# Antibody Fv variants against an ASPIC/UnbV domain-containing protein

The target is an ASPIC/UnbV domain-containing protein from Pseudomonadota, and the sequence used here may represent a single domain of it.

Target sequence: MSGSGGSYLGPDSPSDSCATLRFDTQLASPKAQVIAGLQVGDILDIAFGQGGNQVVVALWNGAEAGGIVDPHLNQLRNCMNQNEQFQARVLNISGGQVRVRVYHV

Starting antibody Fv: VH: EVQLVQSGAEVKKPGESLKISCKGSGYDFTYTYIGWVRQMPGKGLEWMGIIFPFNSNSRYSPSFQGQVTISADKSITTAYLQWSSLKASDTAMYYCARQSRQSPENYFDLWGQGTLVTVSS VL: DIVMTQTPLSSPVTLGQPASISCRSSQSETDDDGYAYLSWLQQRPGQPPRLLIYEGSKRASGVPDRFSGSGAGTDFTLKISRVEAEDVGVYYCMQLLGSTKTFGGGTKVEIK

Predicted complex (target, then binder):
Amino acid sequence: MSGSGGSYLGPDSPSDSCATLRFDTQLASPKAQVIAGLQVGDILDIAFGQGGNQVVVALWNGAEAGGIVDPHLNQLRNCMNQNEQFQARVLNISGGQVRVRVYHV
Amino acid sequence: EVQLVQSGAEVKKPGESLKISCKGSGYDFTYTYIGWVRQMPGKGLEWMGIIFPFNSNSRYSPSFQGQVTISADKSITTAYLQWSSLKASDTAMYYCARQSRQSPENYFDLWGQGTLVTVSS
Amino acid sequence: DIVMTQTPLSSPVTLGQPASISCRSSQSETDDDGYAYLSWLQQRPGQPPRLLIYEGSKRASGVPDRFSGSGAGTDFTLKISRVEAEDVGVYYCMQLLGSTKTFGGGTKVEIK
């Protein structure tokens, strides 16, 4: 990944690779009661789920809307373990399925 | 009613510690990111860092990493900015701001009134 | 680090005339879908900053329609179609895509 053109950072900074991590995915195992209140444009908070730093979930006001199961998951977990923060914007809701864009805060 | 209210102005000497506060009310503080911004006298705005009160996860601008501590106590809907040892160069206005939850662009839609910190010997 | 360059540094403007403020980022602030991670703030004398424009071009609540934002990629513009006395202050762009949020240096708008 190319680095910034600024005066300080070199081309490959750990925060730069996490800062550019962005991908679209569908929520895994969406929770019907939570997603019933969602609208396109709503912002979910990306967090580790129960016990350990393995499961990654998207929270709507603290309630799990669904999980993140995606080819980017290992990269996302690594970034979160570096104290990088992510959110997910709701792109589409159809038939109980929720499509989101995960992005760095 | 929706507001961020910051603690009052501070006059301190170099080497002293300081903790200033930002209390949010009228909205769901726990799930709303709070950022801190410095404005040195006559200068522009500088982003210092951000915190998610739900889990207290914080992140800092490289210029401020190790220089300040950002924290939050969600039980009293308050965020903090703290110095262990103030320097004269810390003299500035400090703003807190909340991040909007209506857009993917982590923009800051509500700002506190500011806390003036003066550090002089 | 991301560098945000604002021009001009000062913009003295006759009442009722337009003002145009430029912000250039050292990196693209637009994602693959065209969403812009750029905001414009207004700081009136003696006041905290106030959000004017988000997502590059959308007006925040209560912002008059004489304010408009445009641009993509590395180049963004804030326009005030007809400057009023209440528009005096410093305007900042703020980029939001990255680990560190970065402000431009500010542009002072004043009535001449």
């Amino acid at each position: 990944m190319s680095g910034s053109g600024g005066s300080y950072l070199g081309p490959d900074s750990p925060s730069d690779s996490c800062a550019t991590l962005r991908f679209d995915t569908q929520l895994a195992s969406p929770k019907a009661q939570v997603i019933a209140g969602l609208q396109v444009g709503d912002i979910l908070d990306i967090a580790f789920g129960q016990g350990g730093n393995q499961v990654v979930v998207a929270l709507w006001n603290g309630a799990e809307a669904g999980g993140i199961v995606d080819p980017h998951l290992n990269q996302l977990r690594n970034c979160m373990n570096q104290n990088e923060q992510f959110q997910a914007r709701v792109l589409n809701i159809s038939g109980g399925q929720v499509r989101v864009r995960v992005y760095h805060v | 009613e929706v507001q961020l209210v910051q603690s009052g102005a501070e006059v301190k000497k170099p080497g002293e510690s300081l903790k200033i506060s930002c209390k949010g009310s009228g909205y769901d503080f726990t799930y709303t990111y709070i950022g801190w911004v410095r404005q040195m006298p006559g200068k522009g705005l500088e982003w210092m860092g951000i915190i998610f009160p739900f889990n207290s996860n914080s992140r800092y601008s490289p210029s401020f990493q190790g220089q300040v501590t950002i924290s939050a106590d969600k039980s009293i809907t308050t965020a903090y900015l703290q110095w262990s040892s103030l320097k004269a160069s810390d003299t500035a206005m400090y703003y807190c701001a909340r991040q909007s939850r209506q857009s993917p662009e982590n923009y800051f839609d509500l700002w506190g009134q500011g806390t003036l910190v003066t550090v002089s010997s | 680090d991301i560098v945000m360059t604002q021009t001009p540094l000062s913009s003295p403007v006759t009442l009722g005339q337009p003002a145009s403020i430029s912000c250039r980022s050292s990196q693209s602030e637009t994602d693959d879908d065209g969403y812009a991670y750029l905001s414009w703030l207004q700081q009136r004398p003696g006041q905290p900053p106030r959000l004017l424009i988000y997502e590059g071009s959308k007006r925040a609540s209560g912002v008059p329609d004489r304010f408009s934002g445009s641009g993509a990629g590395t180049d963004f513009t804030l326009k005030i179609s007809r400057v009023e006395a209440e528009d005096v202050g410093v305007y900042y762009c703020m980029q939001l895509l990255g680990s560190t949020k970065t402000f431009g240096g500010g542009t002072k708008v004043e009535i001449k």

The site spans target strands carrying I43, D45, L59, Q87, R89, R101 and Y103, together with loops carrying R22, N61, G62 and N83 to Q85, and the terminal residue V105. Numbering runs sequentially along each chain and follows no antibody scheme. Nothing here has been tested at the bench: structures and binding outcomes alike are a model's predictions.

Each design adds a mutation to the current lead and is compared with it, beginning with the starting Fv.

## Heavy-chain Y31→H

Heavy-chain Y31→H, in CDR-H1, is predicted to bind much more weakly. The tyrosine rests against the target loop at N61 and G62, whereas the histidine variant cannot be placed reliably. A smaller, more polar ring may cover this loop less well.

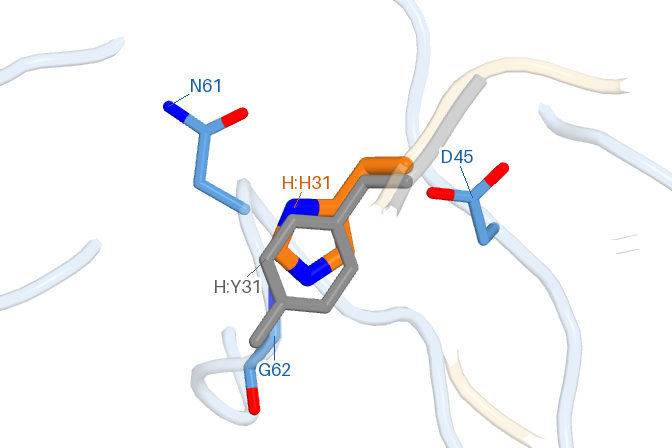
Heavy-chain Y31→H, with the old side chain in gray, the new one in orange and target D45, N61 and G62 in blue. These views use one predicted model apiece and draw its polar contacts as dashes; a bond that most other predictions lack is treated as absent in the text.

## Heavy-chain S58→T

In CDR-H2, heavy-chain S58→T is expected to reduce affinity. The serine hydrogen-bonds to target N83 through its backbone, and the variant's binding geometry is uncertain. Threonine has the same backbone groups, so the contact alone does not explain the loss, though β-branching could shift the local conformation.

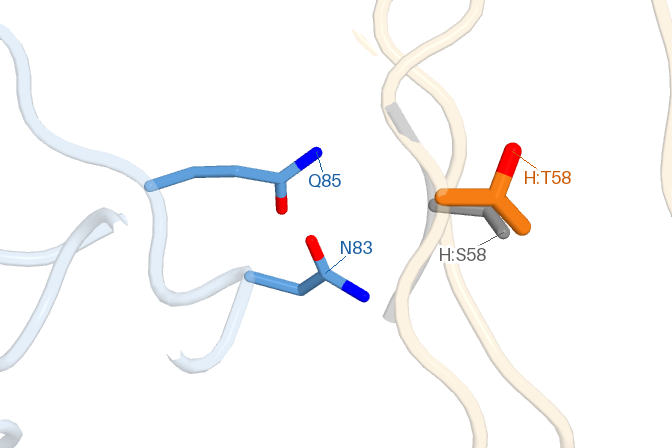
Heavy-chain S58→T beside target N83 and Q85.

## Light-chain S99→P

Light-chain S99→P underperforms badly in silico. This CDR-L3 serine only grazes target A19, E84 and H104, and no dependable complex emerges with proline. Proline removes both the hydroxyl and the backbone NH and restricts the backbone, which may distort the loop.

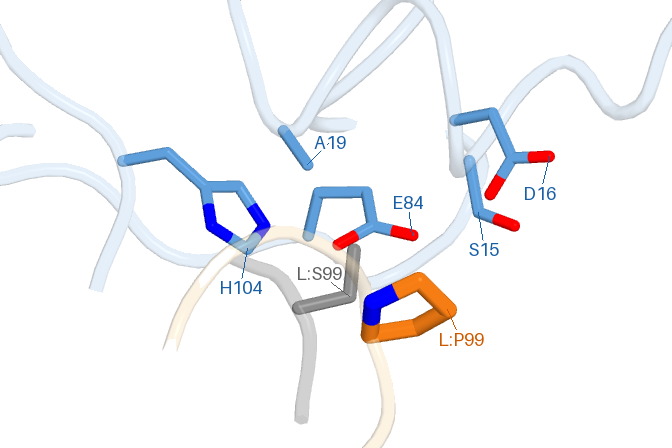
Light-chain S99→P near target S15, A19, E84 and H104.

## Light-chain K101→W

With light-chain K101→W, also in CDR-L3, the Fv is far less likely to bind, by the model. Lysine donates a hydrogen bond to the backbone of target V105, while the tryptophan's contacts remain unresolved. A slender, positively charged side chain probably suits the end of the target chain better than a bulky ring.

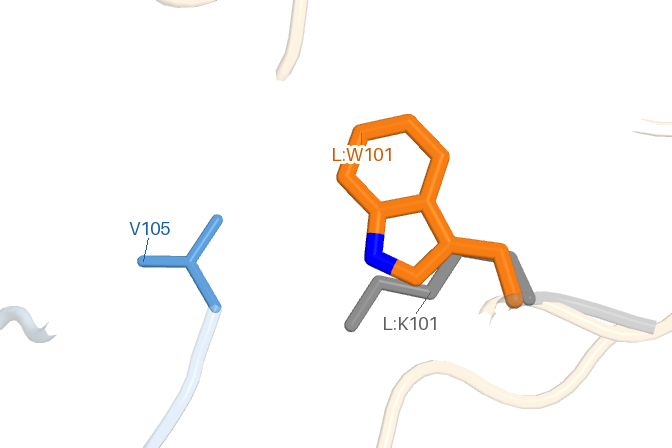
Light-chain K101→W, laid onto the current lead's pose, beside target V105.

## Heavy-chain S103→E

Heavy-chain S103→E, in CDR-H3, is expected to hurt considerably. Serine makes only glancing contact with target G41, R89 and Y103, and the variant has no trustworthy placement. Although target R89 offers an opposite charge, the longer glutamate may be hard to fit or to desolvate here.

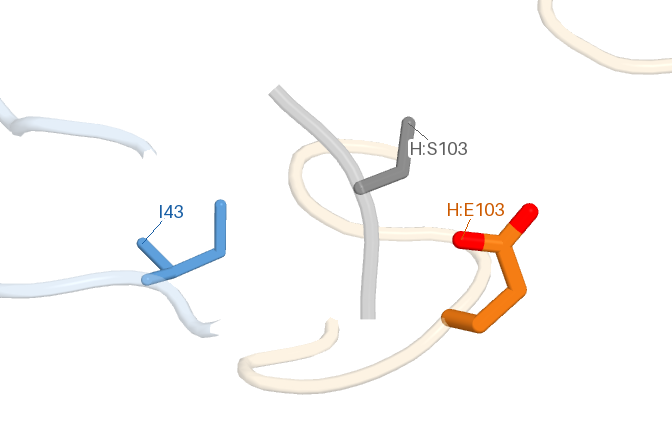
Heavy-chain S103→E, superimposed on the current lead's pose, with target I43.

## Heavy-chain R101→V

Heavy-chain R101→V is expected to reduce affinity sharply. This CDR-H3 arginine engages a target strand, hydrogen-bonding to the backbone of I43 and forming a salt bridge with D45. The variant's orientation is unclear, but a short, nonpolar valine side chain can supply neither interaction.

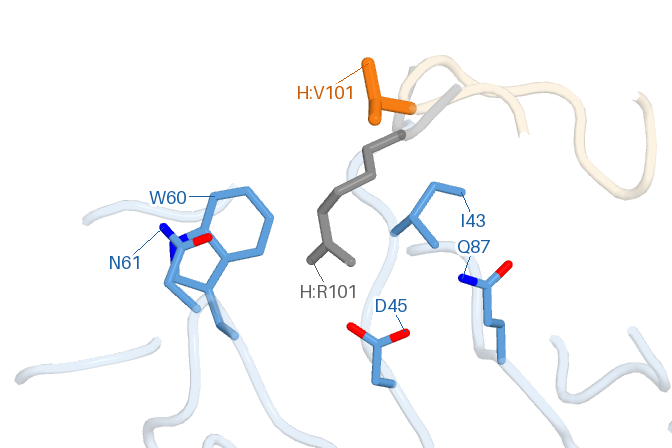
Heavy-chain R101→V with target I43, D45, W60, N61 and Q87.

## Heavy-chain R101→Q

The heavy-chain R101→Q design is predicted to bind more weakly. It gives up the arginine that bonds to target I43 and D45, and its own contacts cannot be assigned. Glutamine lacks the charge but keeps some reach and can donate hydrogen bonds, which may explain why it costs less than valine.

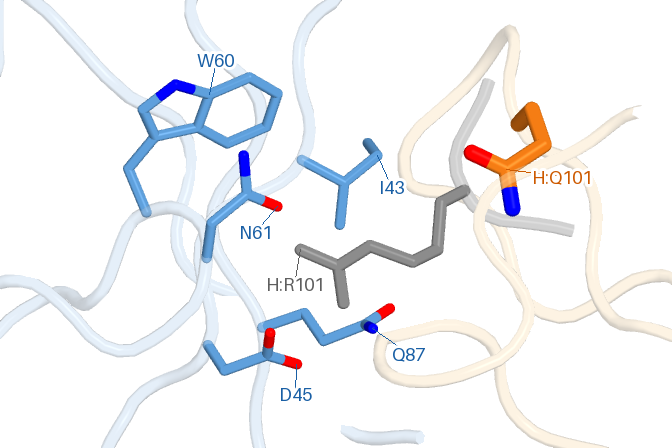
Heavy-chain R101→Q with target I43, D45, W60, N61 and Q87.

## Light-chain E29→L

Light-chain E29→L, in CDR-L1, outperforms the starting Fv in silico. Neither glutamate nor leucine touches the target consistently, so the contacts do not account for the gain. An indirect effect is possible, such as leucine steadying the loop that presents light-chain D31 and D33 to target R22 and R101. This design becomes the current lead.

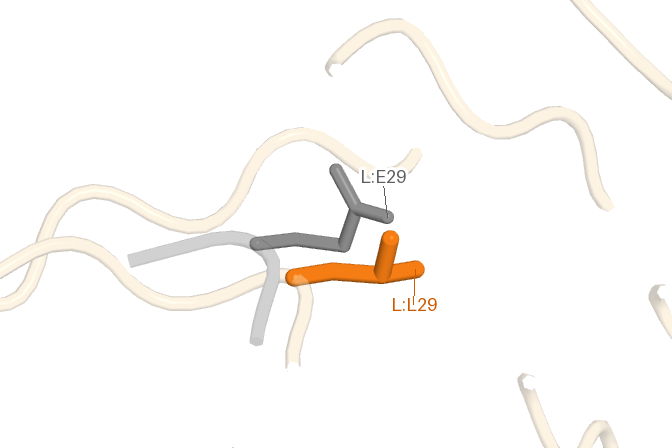
Light-chain E29→L, with no target residue close enough to be drawn.

## Light-chain S99→N

Light-chain S99→N makes the Fv much less likely to bind, by the model. In the current lead, this serine now hydrogen-bonds to target E84; with asparagine, the complex is poorly defined. Asparagine can also donate hydrogen bonds, which suggests that serine's small size or hydroxyl geometry matters beyond polarity alone.

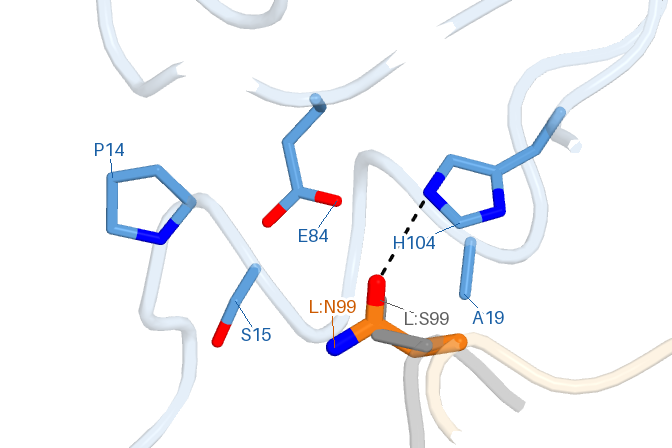
Light-chain S99→N among target P14, S15, A19, E84 and H104.

## Heavy-chain F52→R

Much weaker binding is predicted for heavy-chain F52→R in CDR-H2. The phenyl ring lies against target D45, and the model cannot settle the arginine variant on the site. Arginine might seem a natural partner for aspartate, but heavy-chain R101 already pairs with it. The mutation may therefore trade useful packing for crowded positive charge.

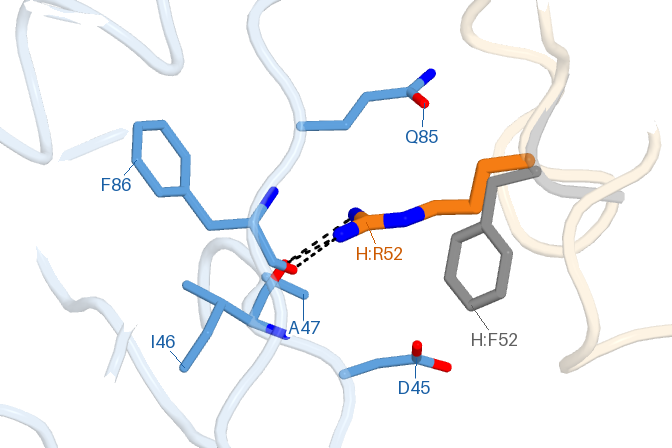
Heavy-chain F52→R near target D45, I46, A47, Q85 and F86.

## Heavy-chain Y33→F

Heavy-chain Y33→F, in CDR-H1, is expected to hurt greatly. Tyrosine nestles against target Q85, Q87 and V105, while the phenylalanine design yields no reliable arrangement. Only the hydroxyl is removed, so it appears to matter in these largely polar surroundings, although no specific hydrogen bond to the target explains why.

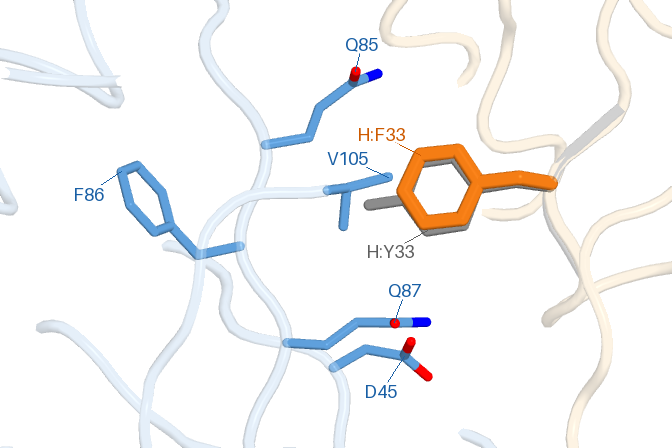
Heavy-chain Y33→F, overlaid on the current lead's pose, with target Q85, Q87 and V105.

## Light-chain S99→P with L29 present

Made in the current lead, which carries light-chain L29, light-chain S99→P again underperforms by a wide margin in silico. Here it removes a serine that hydrogen-bonds to target E84, and the binding mode is once more uncertain. Loss of that bond may add to the cost of constraining CDR-L3.

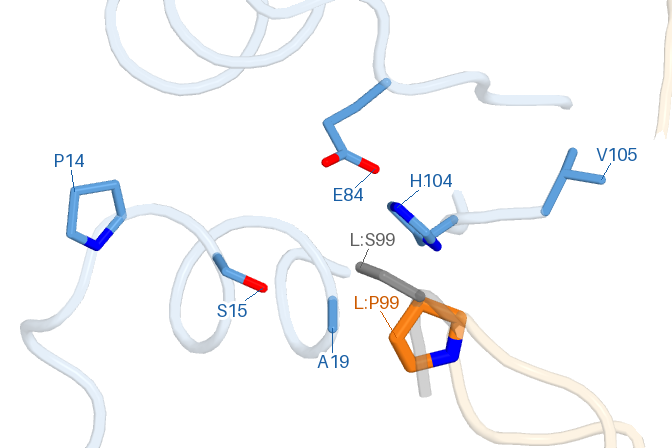
Light-chain S99→P with target S15, A19, E84, H104 and V105.

## Heavy-chain N57→Y

By the model, heavy-chain N57→Y is far less likely to bind. The backbone of this CDR-H2 asparagine hydrogen-bonds to target Q85, and the tyrosine's position cannot be established. A large ring could keep the loop from approaching closely enough to make that bond.

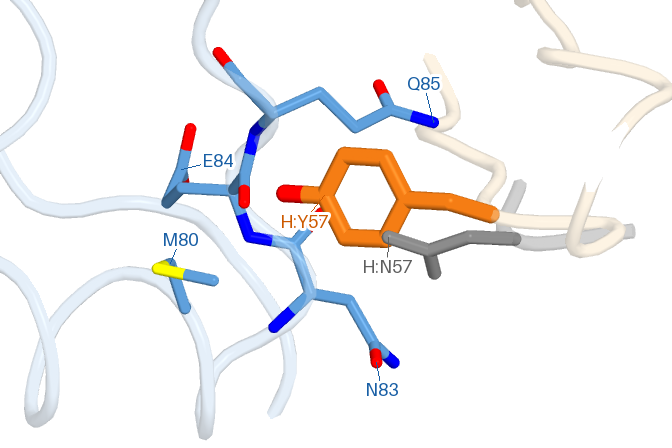
Heavy-chain N57→Y, laid onto the current lead's pose, near target M80, N83, E84 and Q85.

## Heavy-chain E105→G

Heavy-chain E105→G, in CDR-H3, is expected to enhance affinity. Glutamate forms a salt bridge with target R89 and leans on Y103, whereas glycine merely brushes target I43 and Y103. Elsewhere, heavy-chain Q99 gains a hydrogen bond to target Q87, and light-chain D31 gains packing against target R22. Glycine's small size and flexibility may let the interface settle in a way that outweighs the lost salt bridge. The mutation joins light-chain E29→L in the current lead.

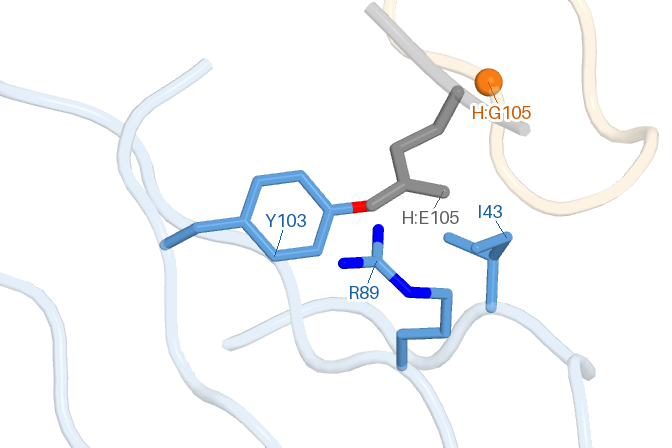
Heavy-chain E105→G beside target I43, R89 and Y103.

## Heavy-chain Y31→Q

Heavy-chain Y31→Q is predicted to bind far more weakly. In the current lead, tyrosine covers target N61 and G62 and hydrogen-bonds to the N61 backbone; glutamine keeps only the packing with N61. Heavy-chain Q99 also loses its bond to target Q87, and heavy-chain S103 its contact with target G41, although heavy-chain P104 now meets target Y103. Together with the histidine result, this suggests that the position needs tyrosine's broad ring and distal hydroxyl.

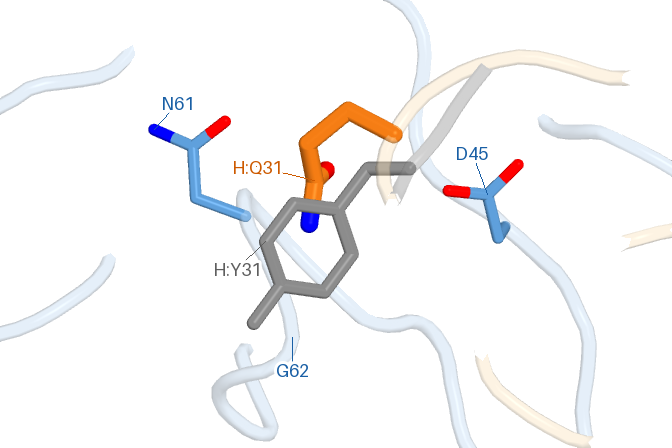
Heavy-chain Y31→Q with target D45, N61 and G62.

## Heavy-chain R101→Y

A large reduction in affinity is expected from heavy-chain R101→Y. Arginine's links to the target I43 backbone and to D45 give way to an ill-defined complex. Tyrosine is large but, like valine and glutamine, uncharged, so all these results point to the value of a positive charge that reaches target D45.

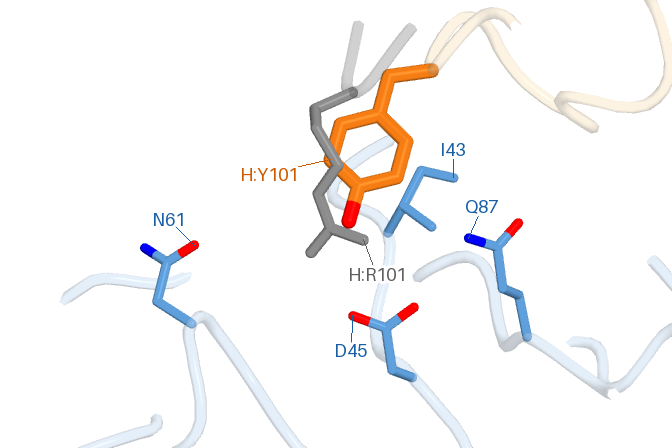
Heavy-chain R101→Y near target I43, D45, N61 and Q87.

## Heavy-chain N106→E

In CDR-H3, heavy-chain N106→E strongly underperforms the current lead in silico. Asparagine hydrogen-bonds to the backbone of target H104, while glutamate instead sits against target Y103. Light-chain D31 also loses its packing with target R22. A likely reason is that a carboxylate cannot replace the amide as a hydrogen-bond donor.

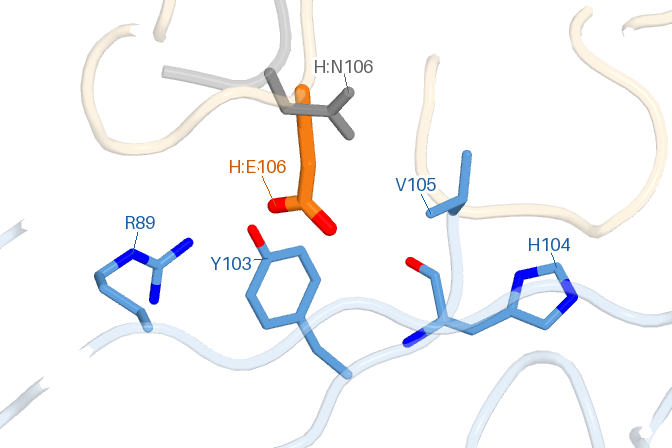
Heavy-chain N106→E with target R89, Y103, H104 and V105.

## Heavy-chain Q99→R

Heavy-chain Q99→R, in CDR-H3, is predicted to bind more tightly. Arginine keeps glutamine's hydrogen bond to target Q87 and also presses against target V105, while heavy-chain P104 loses its packing with target R89. The longer side chain seems able to bridge target Q87 and V105, and its charge may suit the nearby chain terminus. The mutation is carried forward.

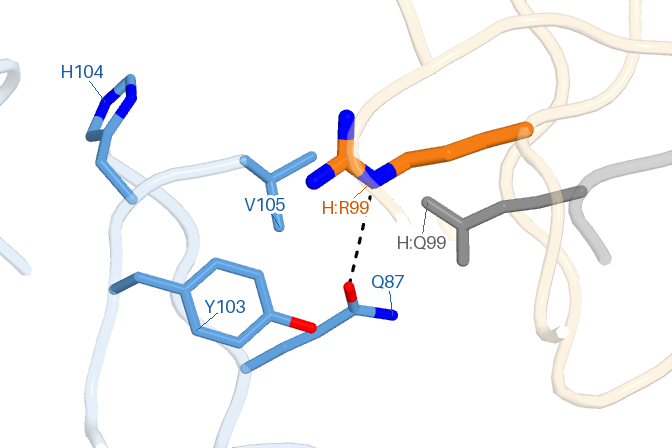
Heavy-chain Q99→R beside target Q87, Y103, H104 and V105.

## Light-chain E29→L + heavy-chain E105→G + heavy-chain Q99→R

The best design of the series combines these mutations and is predicted to bind far more tightly than the starting Fv, with a confidently modelled interface.

Final sequence: VH: EVQLVQSGAEVKKPGESLKISCKGSGYDFTYTYIGWVRQMPGKGLEWMGIIFPFNSNSRYSPSFQGQVTISADKSITTAYLQWSSLKASDTAMYYCARRSRQSPGNYFDLWGQGTLVTVSS VL: DIVMTQTPLSSPVTLGQPASISCRSSQSLTDDDGYAYLSWLQQRPGQPPRLLIYEGSKRASGVPDRFSGSGAGTDFTLKISRVEAEDVGVYYCMQLLGSTKTFGGGTKVEIK

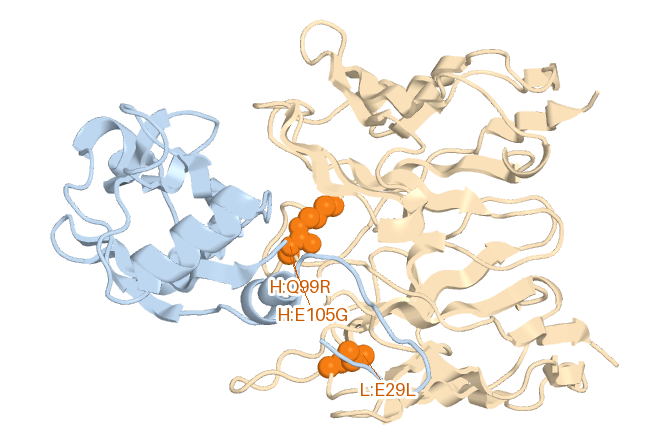
The whole final complex, with the target in pale blue, the Fv in pale orange and the side chains that differ from the start as orange spheres.

## What the target wants from a binder

The predictions favor aromatic side chains in the first two heavy-chain CDRs. Heavy-chain Y31 covers the target N61–G62 loop, and heavy-chain Y33 lies against target Q85, Q87 and V105. Heavy-chain F52 meets target D45, and heavy-chain F54, which is not varied here, meets target L59 and G62.

They also favor long, positively charged side chains at specific points: heavy-chain R101 for target D45 and the I43 backbone, heavy-chain R99 for target Q87 and V105, and light-chain K101 for the target V105 backbone. The modelled interface further pairs heavy-chain R59 with target E84, Q85 and V105, light-chain D31 and Y37 with target R22, and light-chain D33 with target R101, though no mutation probes these positions.

Small residues are preferred at heavy-chain S103 and G105 and at light-chain S99, which in the final design hydrogen-bonds to target E84 and the S15 backbone. Away from direct contact, leucine is preferred to glutamate at light-chain position 29.

The predictions argue against glutamate at heavy-chain positions 103, 105 and 106, despite the nearby target R89, and against added bulk or branching at heavy-chain N57 and S58. They likewise disfavor proline or asparagine at light-chain position 99, neutral replacements for heavy-chain R101 or light-chain K101, and changes to the tested aromatic residues, even the removal of a single hydroxyl.